The binder, a nanobody, covers a short helix, the loop that follows it and the neighbouring strands of a DNA ligase D 3'-phosphoesterase domain-containing protein from Nocardioides. All structures and binding outcomes here are computed, and none comes from an assay.

Target sequence: MSASIFVVQRHRATTLHFDLRLEVDGVLASWAVPKEPSTDPQVKRLAVQVDDHELAHATYEDENKSIWDHGTYDSLTEPDAATAIAAGHLKFELHGARLTGVFALTRTRMNGDPKNWILVKVSGHGG

Starting nanobody: EVQLVESGGGLVQPGGSLTLSCAASGFTVSDYTMAWYRQAPGKKRELVAAIHRLGLILYMDSVKGRFTISRDNAKNSVYLQMNSLRAEDTAVYYCARLSKYKPEPDSWGQGTLVTVSS

Predicted starting complex, target first:
């Protein structure tokens, strides 16, 4: 089975943010991340889930939107990424140029808004 | 003038292979996202594979592991290697250049027919 792709697009809209997109079942599951994604396990990032995007959107660029990172990812949450996202928790490994290693996206219940998730680098990758 | 010329289509048996070629003129392929689309009878044109100028490659699920998109910048050309072909891959295949302003093609070739038949 070919690996699924991820992309992070840097987007200068009303405010600067980063769009994290994961290929799931032929579409891009998408989160808007107001602050630059981090590989520091002590850093937690708000990730606001937005509508799925068509696959071709991963390549889209204009004067305000560019590819910040891209690569493949592996879902580490059973049975698959789609089910994990619907359940509100996905652990996944990124193979990008900037983002590498294991990350988690977890829907937060503390904020009351079901679109709010936390993105974090999972500690425990060597040393 | 932007032109995209596909070649390599034909009739193959299930399990066979074909290589599609797209020769581009009027622009540099490495400056754009280039893509292959296909349209089967009675269906909408759908994305098959794309290659971004920075090397991001994407495939529709049904072709992953069977099709490979590639680019030869020296020949200003894009290719689609199709292996393990199935009857459902029967379609007219189009080379496309994606717009820099919208997530959609702004230029198309005339298409090349691929028929997979036992």
């Amino acid at each position: 089975m070919s690996a699924s792709i991820f992309v992070v697009q840097r987007h200068r809209a009303t405010t600067l943010h980063f769009d994290l997109r994961l290929e799931v079942d032929g579409v891009l599951a998408s989160w808007a991340v107001p602050k630059e994604p981090s590989t520091d396990p002590q850093v937690k990032r708000l990730a606001v889930q937005v509508d799925d995007h068509e696959l071709a959107h991963a390549t889209y660029e204009d004067e305000n939107k560019s590819i910040w990172d891209h690569g493949t990812y592996d879902s580490l949450t059973e049975p698959d990424a789609a089910t994990a996202i619907a359940a509100g928790h996905l652990k996944f490994e990124l193979h990008g140029a900037r983002l590498t290693g294991v990350f988690a996206l977890t829907r937060t219940r503390m904020n009351g808004d079901p679109k709010n998730w936390i993105l974090v680098k999972v500690s425990g990758h060597g040393g | 003038e932007v032109q995209l010329v596909e070649s390599g289509g034909g009739l193959v048996q299930p399990g066979g292979s074909l290589t599609l070629s797209c020769a581009a003129s009027g622009f540099t392929v490495s400056d754009y996202t280039m893509a292959w689309y296909r349209q089967a009878p009675g269906k909408k044109r759908e994305l098959v594979a794309a290659i971004h100028r920075l090397g991001l490659i994407l495939y529709m699920d049904s072709v992953k592991g069977r099709f490979t998109i590639s680019r030869d910048n020296a020949k200003n050309s894009v290719y689609l290697q199709m292996n393990s072909l199935r009857a459902e891959d029967t379609a007219v295949y189009y080379c496309a250049r994606l717009s820099k302003y919208k997530p959609e093609p702004d230029s198309w070739g005339q298409g090349t027919l691929v028929t997979v038949s036992s």

Residues are numbered sequentially along each chain, not by an antibody scheme. Mutations are always in the binder and are judged against the working design, initially the starting nanobody.

Trial 1, L56H+L58I, changes two CDR2 leucines: Leu56 lies against target Ile5, Ala58 and His70, and Leu58 against target Leu55, Ala58 and Thr59. The variant is predicted to bind more weakly. Its pose is too uncertain to interpret, though a polar histidine may suit this largely nonpolar patch poorly.

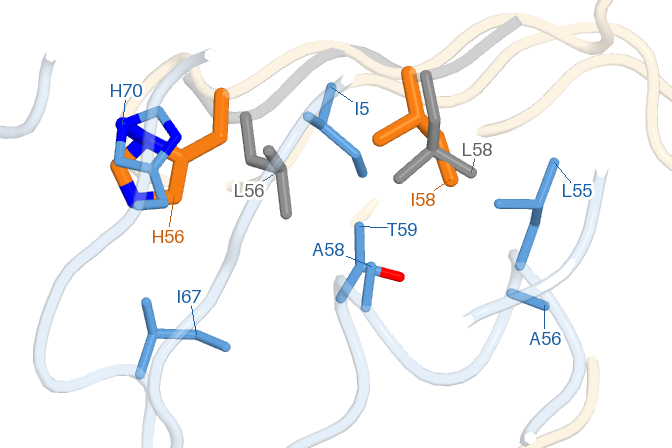
L56H+L58I near target Ile5, Leu55, Ala58 and His70, with old side chains gray, new ones orange and target residues blue. In every panel, a dashed line is a polar contact in that particular model; the discussion ignores those that don't recur across predictions.

Trial 2, P103K, replaces a CDR3 proline that rests on target Tyr60. The mutation is predicted to be neutral and is not kept. The lysine contacts target His57 and Tyr60 and forms a salt bridge with target Glu54, gains perhaps offset by the loss of proline's rigidity.

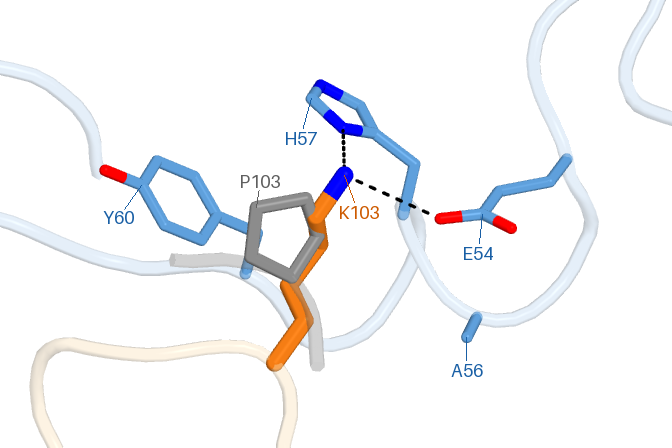
P103K beside target Glu54, His57 and Tyr60.

Trial 3, H52N+P103G, removes the same proline along with CDR2 His52, which touches target Thr59 and Ile67 and hydrogen-bonds to target Glu61. Predicted affinity is lower. No reliable pose emerges; glycine may loosen CDR3, but either mutation could be responsible.

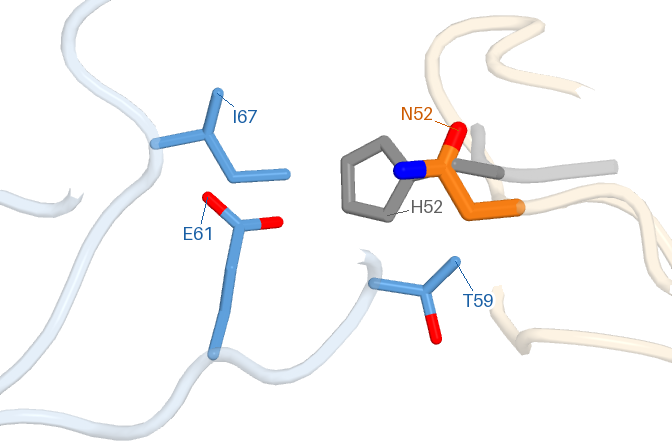
H52N beside target Thr59, Glu61 and Ile67.

Trial 4, L58Y, alters the leucine that meets the target helix at Leu55, Ala58 and Thr59. It is predicted to diminish binding. The complex cannot be modelled with confidence, but the aromatic ring is plausibly too bulky for this spot.

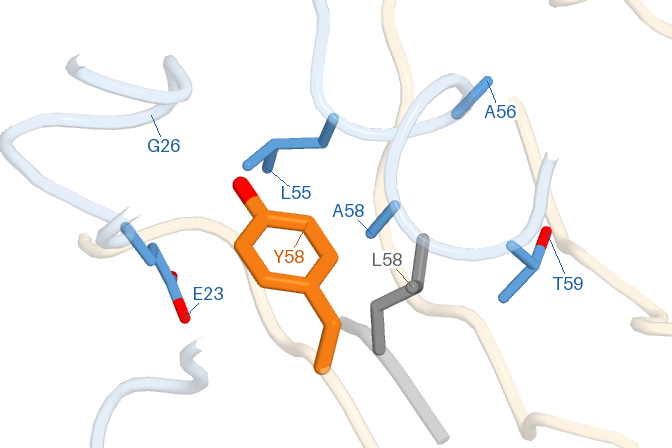
L58Y near target Leu55, Ala56, Ala58 and Thr59.

Trial 5, L58I+Y101E, changes that leucine together with CDR3 Tyr101, whose backbone hydrogen-bonds to target Tyr60. The variant is predicted to bind more tightly and becomes the working design. Ile58 sits against target Leu55 and Ala56, while Glu101 only grazes target Tyr60, Glu61 and Asp62. Isoleucine's branched shape may fit the helix better, although the two effects are not separated.

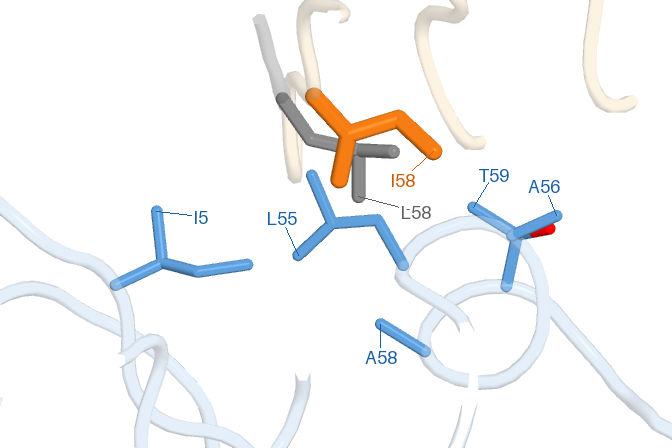
L58I near target Ile5, Leu55, Ala56 and Thr59.

Trial 6, I58L+E104K, replaces the isoleucine on target Leu55 and Ala56 and a CDR3 glutamate with no stable target contact. The pair is predicted to be deleterious. Leu58 touches target Ile5 and Leu55, and Lys104 finds no lasting partner. This points toward position 58, without excluding an effect of the charge reversal.

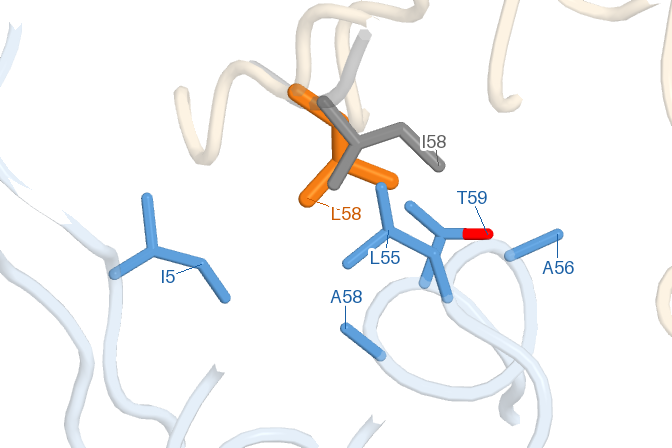
I58L near target Ile5, Leu55 and Ala56.

In trial 7, R53N+E101N, the outgoing residues are CDR2 Arg53, which forms a salt bridge with target Glu61, and Glu101, at the edge of the same target loop. Predicted affinity is lower. Asn101 makes a backbone hydrogen bond to target Tyr60, but Asn53 scarcely reaches target Glu61. Losing the charge pair is the likeliest cause.

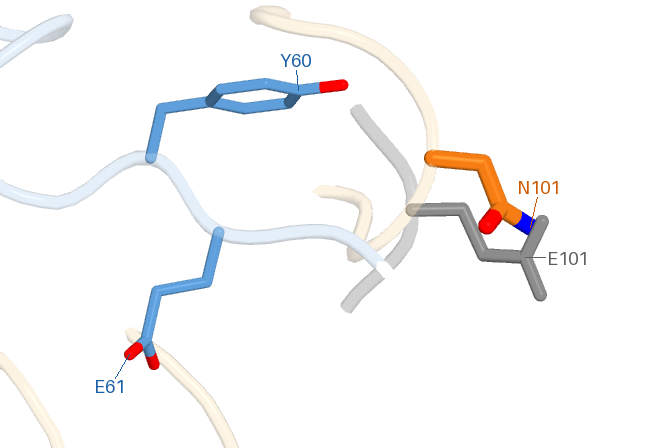
E101N beside target Tyr60 and Glu61.

Trial 8, T33I+L98V, involves two neighbours of target Thr59: CDR1 Thr33 presses against it, and CDR3 Leu98 brushes it. The variant is predicted to bind far more weakly. With no dependable pose, one can only suspect that isoleucine is too large or too nonpolar to stand in for threonine.

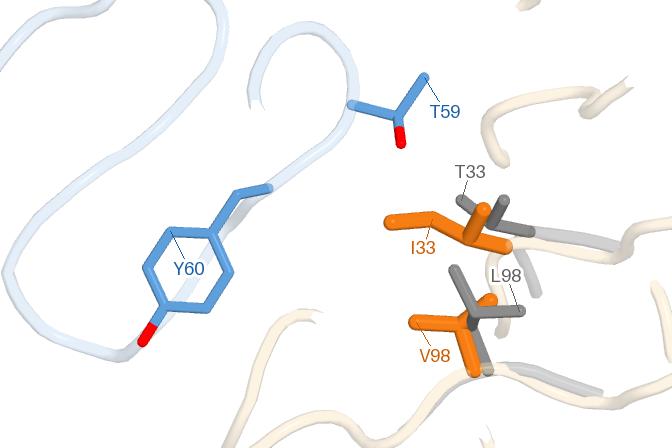
T33I+L98V near target Thr59 and Tyr60.

Trial 9, R53Y+I58L, replaces the arginine paired with target Glu61 and the isoleucine on target Leu55 and Ala56. It is predicted to diminish binding sharply. The binder's placement is uncertain, but tyrosine cannot form the salt bridge, and leucine may add to the cost.

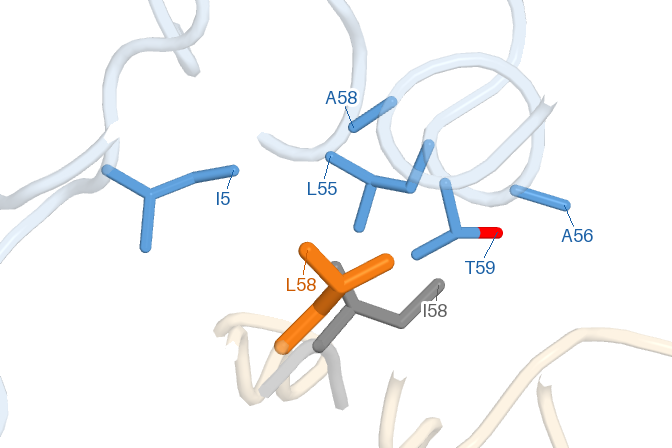
I58L beside target Leu55, Ala56, Ala58 and Thr59.

Trial 10, H52S, shortens the histidine that contacts target Thr59 and Ile67 and hydrogen-bonds to target Glu61. The mutation is predicted to boost binding and joins the working design. Ser52 touches only target Thr59, but other binder residues gain contacts: Thr33 hydrogen-bonds to target Thr59, Ile58 reaches target Ile5, and the Lys102 backbone bonds to target Tyr60. A side chain this small probably lets the surrounding loops settle closer.

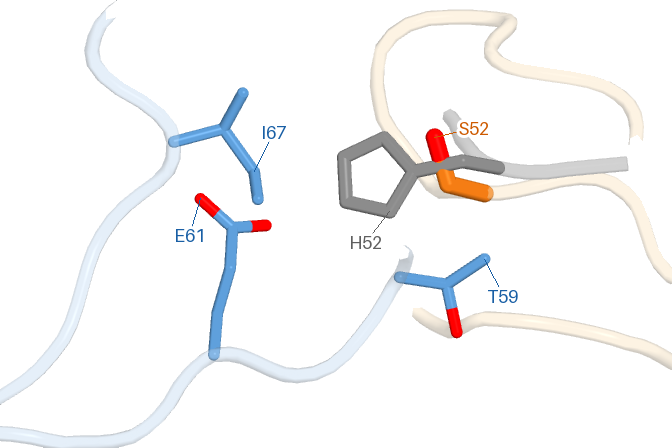
H52S beside target Thr59, Glu61 and Ile67.

Trial 11, L54E+L98M, changes CDR2 Leu54, which lies on target Ile67, and Leu98, which skims target Ala56 and Thr59. Predicted affinity is higher, and both mutations are carried forward. Glu54 keeps the contact with target Ile67 but sits near the like charge of target Glu61, and Met98 has no steady partner. Binder Leu56 gains target Val7 and binder Ile58 gains target Thr59, while binder Thr33 loses a hydrogen bond to that threonine. These mixed changes do not clearly explain the result.

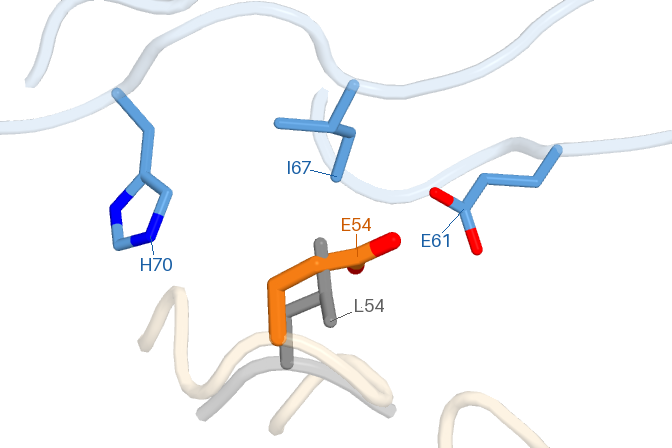
L54E near target Glu61, Ile67 and His70.

Trial 12, Y59D, replaces a CDR2 tyrosine in marginal contact with target Glu23 and Leu55. Predicted affinity is essentially unchanged, so the tyrosine stays. Asp59 is similarly peripheral, near target Ser2 and Leu55, and contacts gained and lost elsewhere appear to balance.

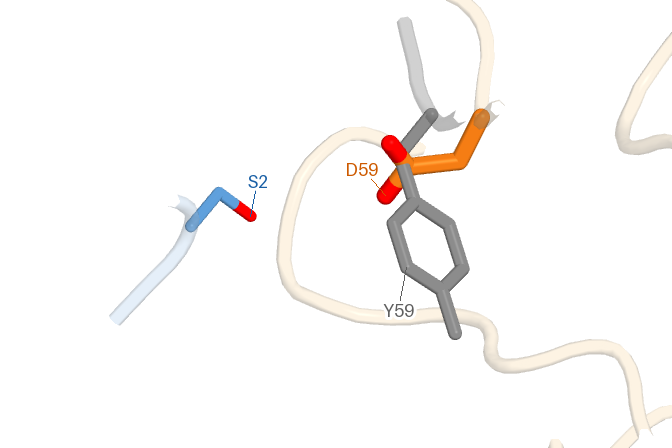
Y59D near target Ser2.

Trial 13, G55D+S99Y, enlarges two residues on the rim of the interface, CDR2 Gly55 by target His70 and CDR3 Ser99 by target Tyr60 and Glu61. The pair is predicted to be strongly deleterious. Neither new side chain makes a firm contact. Binder Leu56 and Ile58 both lose target Thr59, and binder Lys102 loses its bond to target Tyr60, suggesting that one or both small residues help shape the loops.

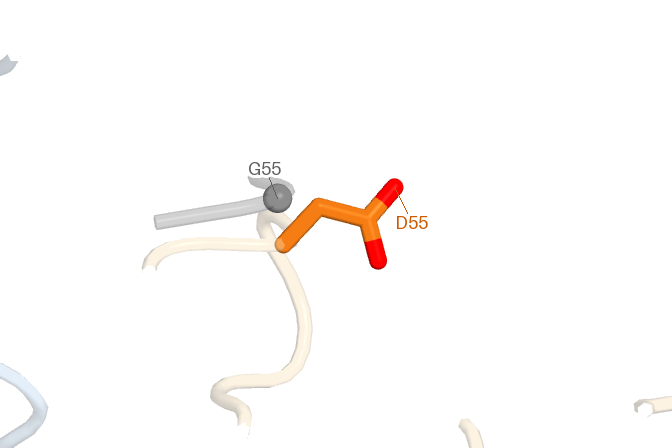
G55D, with no target residue close enough to be drawn.

Trial 14, S52H+E101Y, restores two starting residues in place of Ser52, on target Thr59, and Glu101, whose backbone now bonds to target Tyr60. The variant is predicted to bind more weakly. Tyr101 keeps that bond and His52 regains target Glu61 and Ile67, but binder Glu54 loses target Ile67 and binder Pro103 loses target His57. As trial 10 suggests, histidine may make its contacts at the expense of the overall fit.

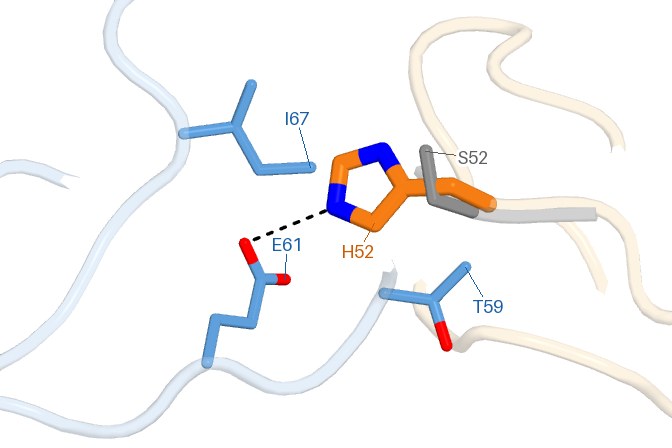
S52H beside target Thr59, Glu61 and Ile67.

Trial 15, I58L+S99P, replaces Ile58, now against target Ile5, Leu55 and Thr59, and Ser99, which lightly touches target Tyr60 and Glu61. Predicted affinity is much lower. Leu58 misses target Thr59, and Pro99 has no stable contact. The binder also loses the bond from Thr33 to the target Thr59 backbone and some packing against target Val7 and Ile67. Proline may distort CDR3, compounding a poorer fit at position 58.

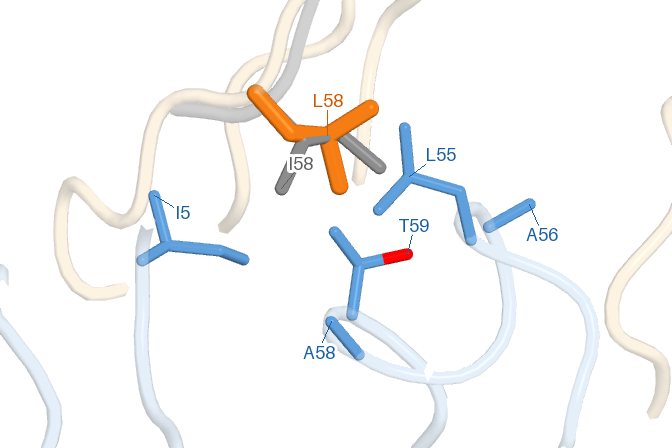
I58L near target Ile5, Leu55 and Thr59.

Trial 16, G55D+L56Y, changes the glycine near target His70 and the leucine nestled among target Val7, Ala58, Thr59 and His70. The variant is predicted to bind far more weakly. Tyr56 hydrogen-bonds to the backbone of target Phe6 but gives up target Val7, Asp55 makes no lasting contact, and binder Glu54 leaves target Ile67. G55D is shared with trial 13, which hints that this turn needs glycine, although the bulk of tyrosine may also matter.

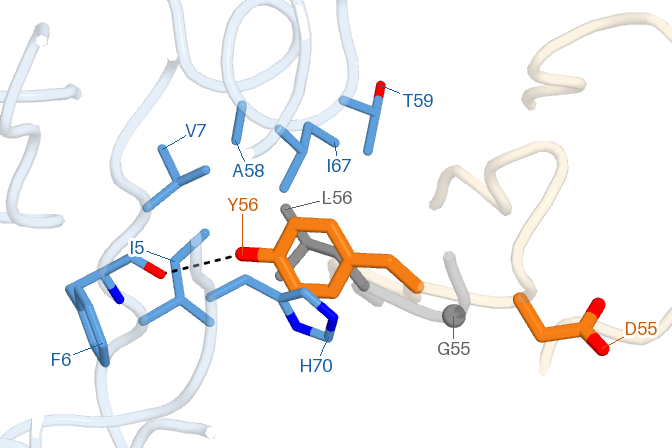
G55D+L56Y near target Phe6, Val7, Ala58, Thr59 and His70.

The best design is that of trial 11, carrying H52S+L54E+L58I+L98M+Y101E. It is predicted to bind far more tightly than the starting nanobody, and its interface is modelled with moderate confidence.

Final sequence: EVQLVESGGGLVQPGGSLTLSCAASGFTVSDYTMAWYRQAPGKKRELVAAISREGLIIYMDSVKGRFTISRDNAKNSVYLQMNSLRAEDTAVYYCARMSKEKPEPDSWGQGTLVTVSS

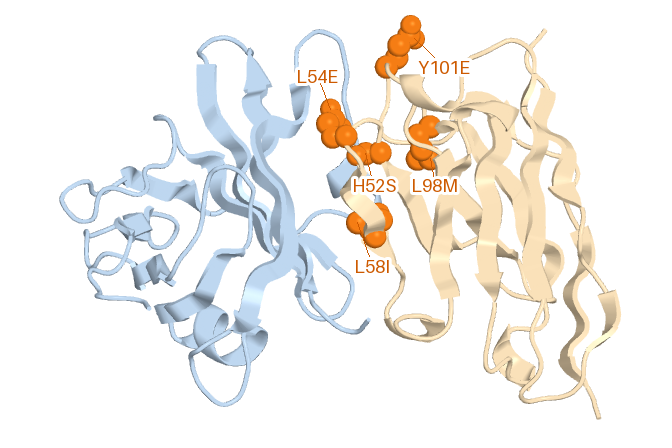
The final complex, with the target pale blue, the binder pale orange and side chains that differ from the start as orange spheres.

The predictions favor a binder that lays medium-sized aliphatic side chains across the target helix and adjacent strands. Binder Leu56 and Ile58 together cover target Ile5, Val7, Leu55, Ala58, Thr59 and His70. Beside target Thr59, small polar residues are preferred: serine at binder position 52, the only gain traced to a single mutation, and probably threonine at 33. Binder Arg53 supplies a positive charge for target Glu61, and CDR3 holds target Tyr60 through Pro103 and the backbone of residues 101 and 102. In the framework, which no trial varies, Leu47 rests on the target helix and Lys64 pairs with target Glu23.

The predictions disfavor tyrosine at binder position 58 and histidine at 52. On the less direct evidence of paired mutations, they also argue against leucine at 58, ring side chains at 56, removal of Arg53 and enlargement of Thr33, Gly55 or Ser99. On this surface, a close fit of the loops as a whole appears to matter more than extra contacts from any one side chain.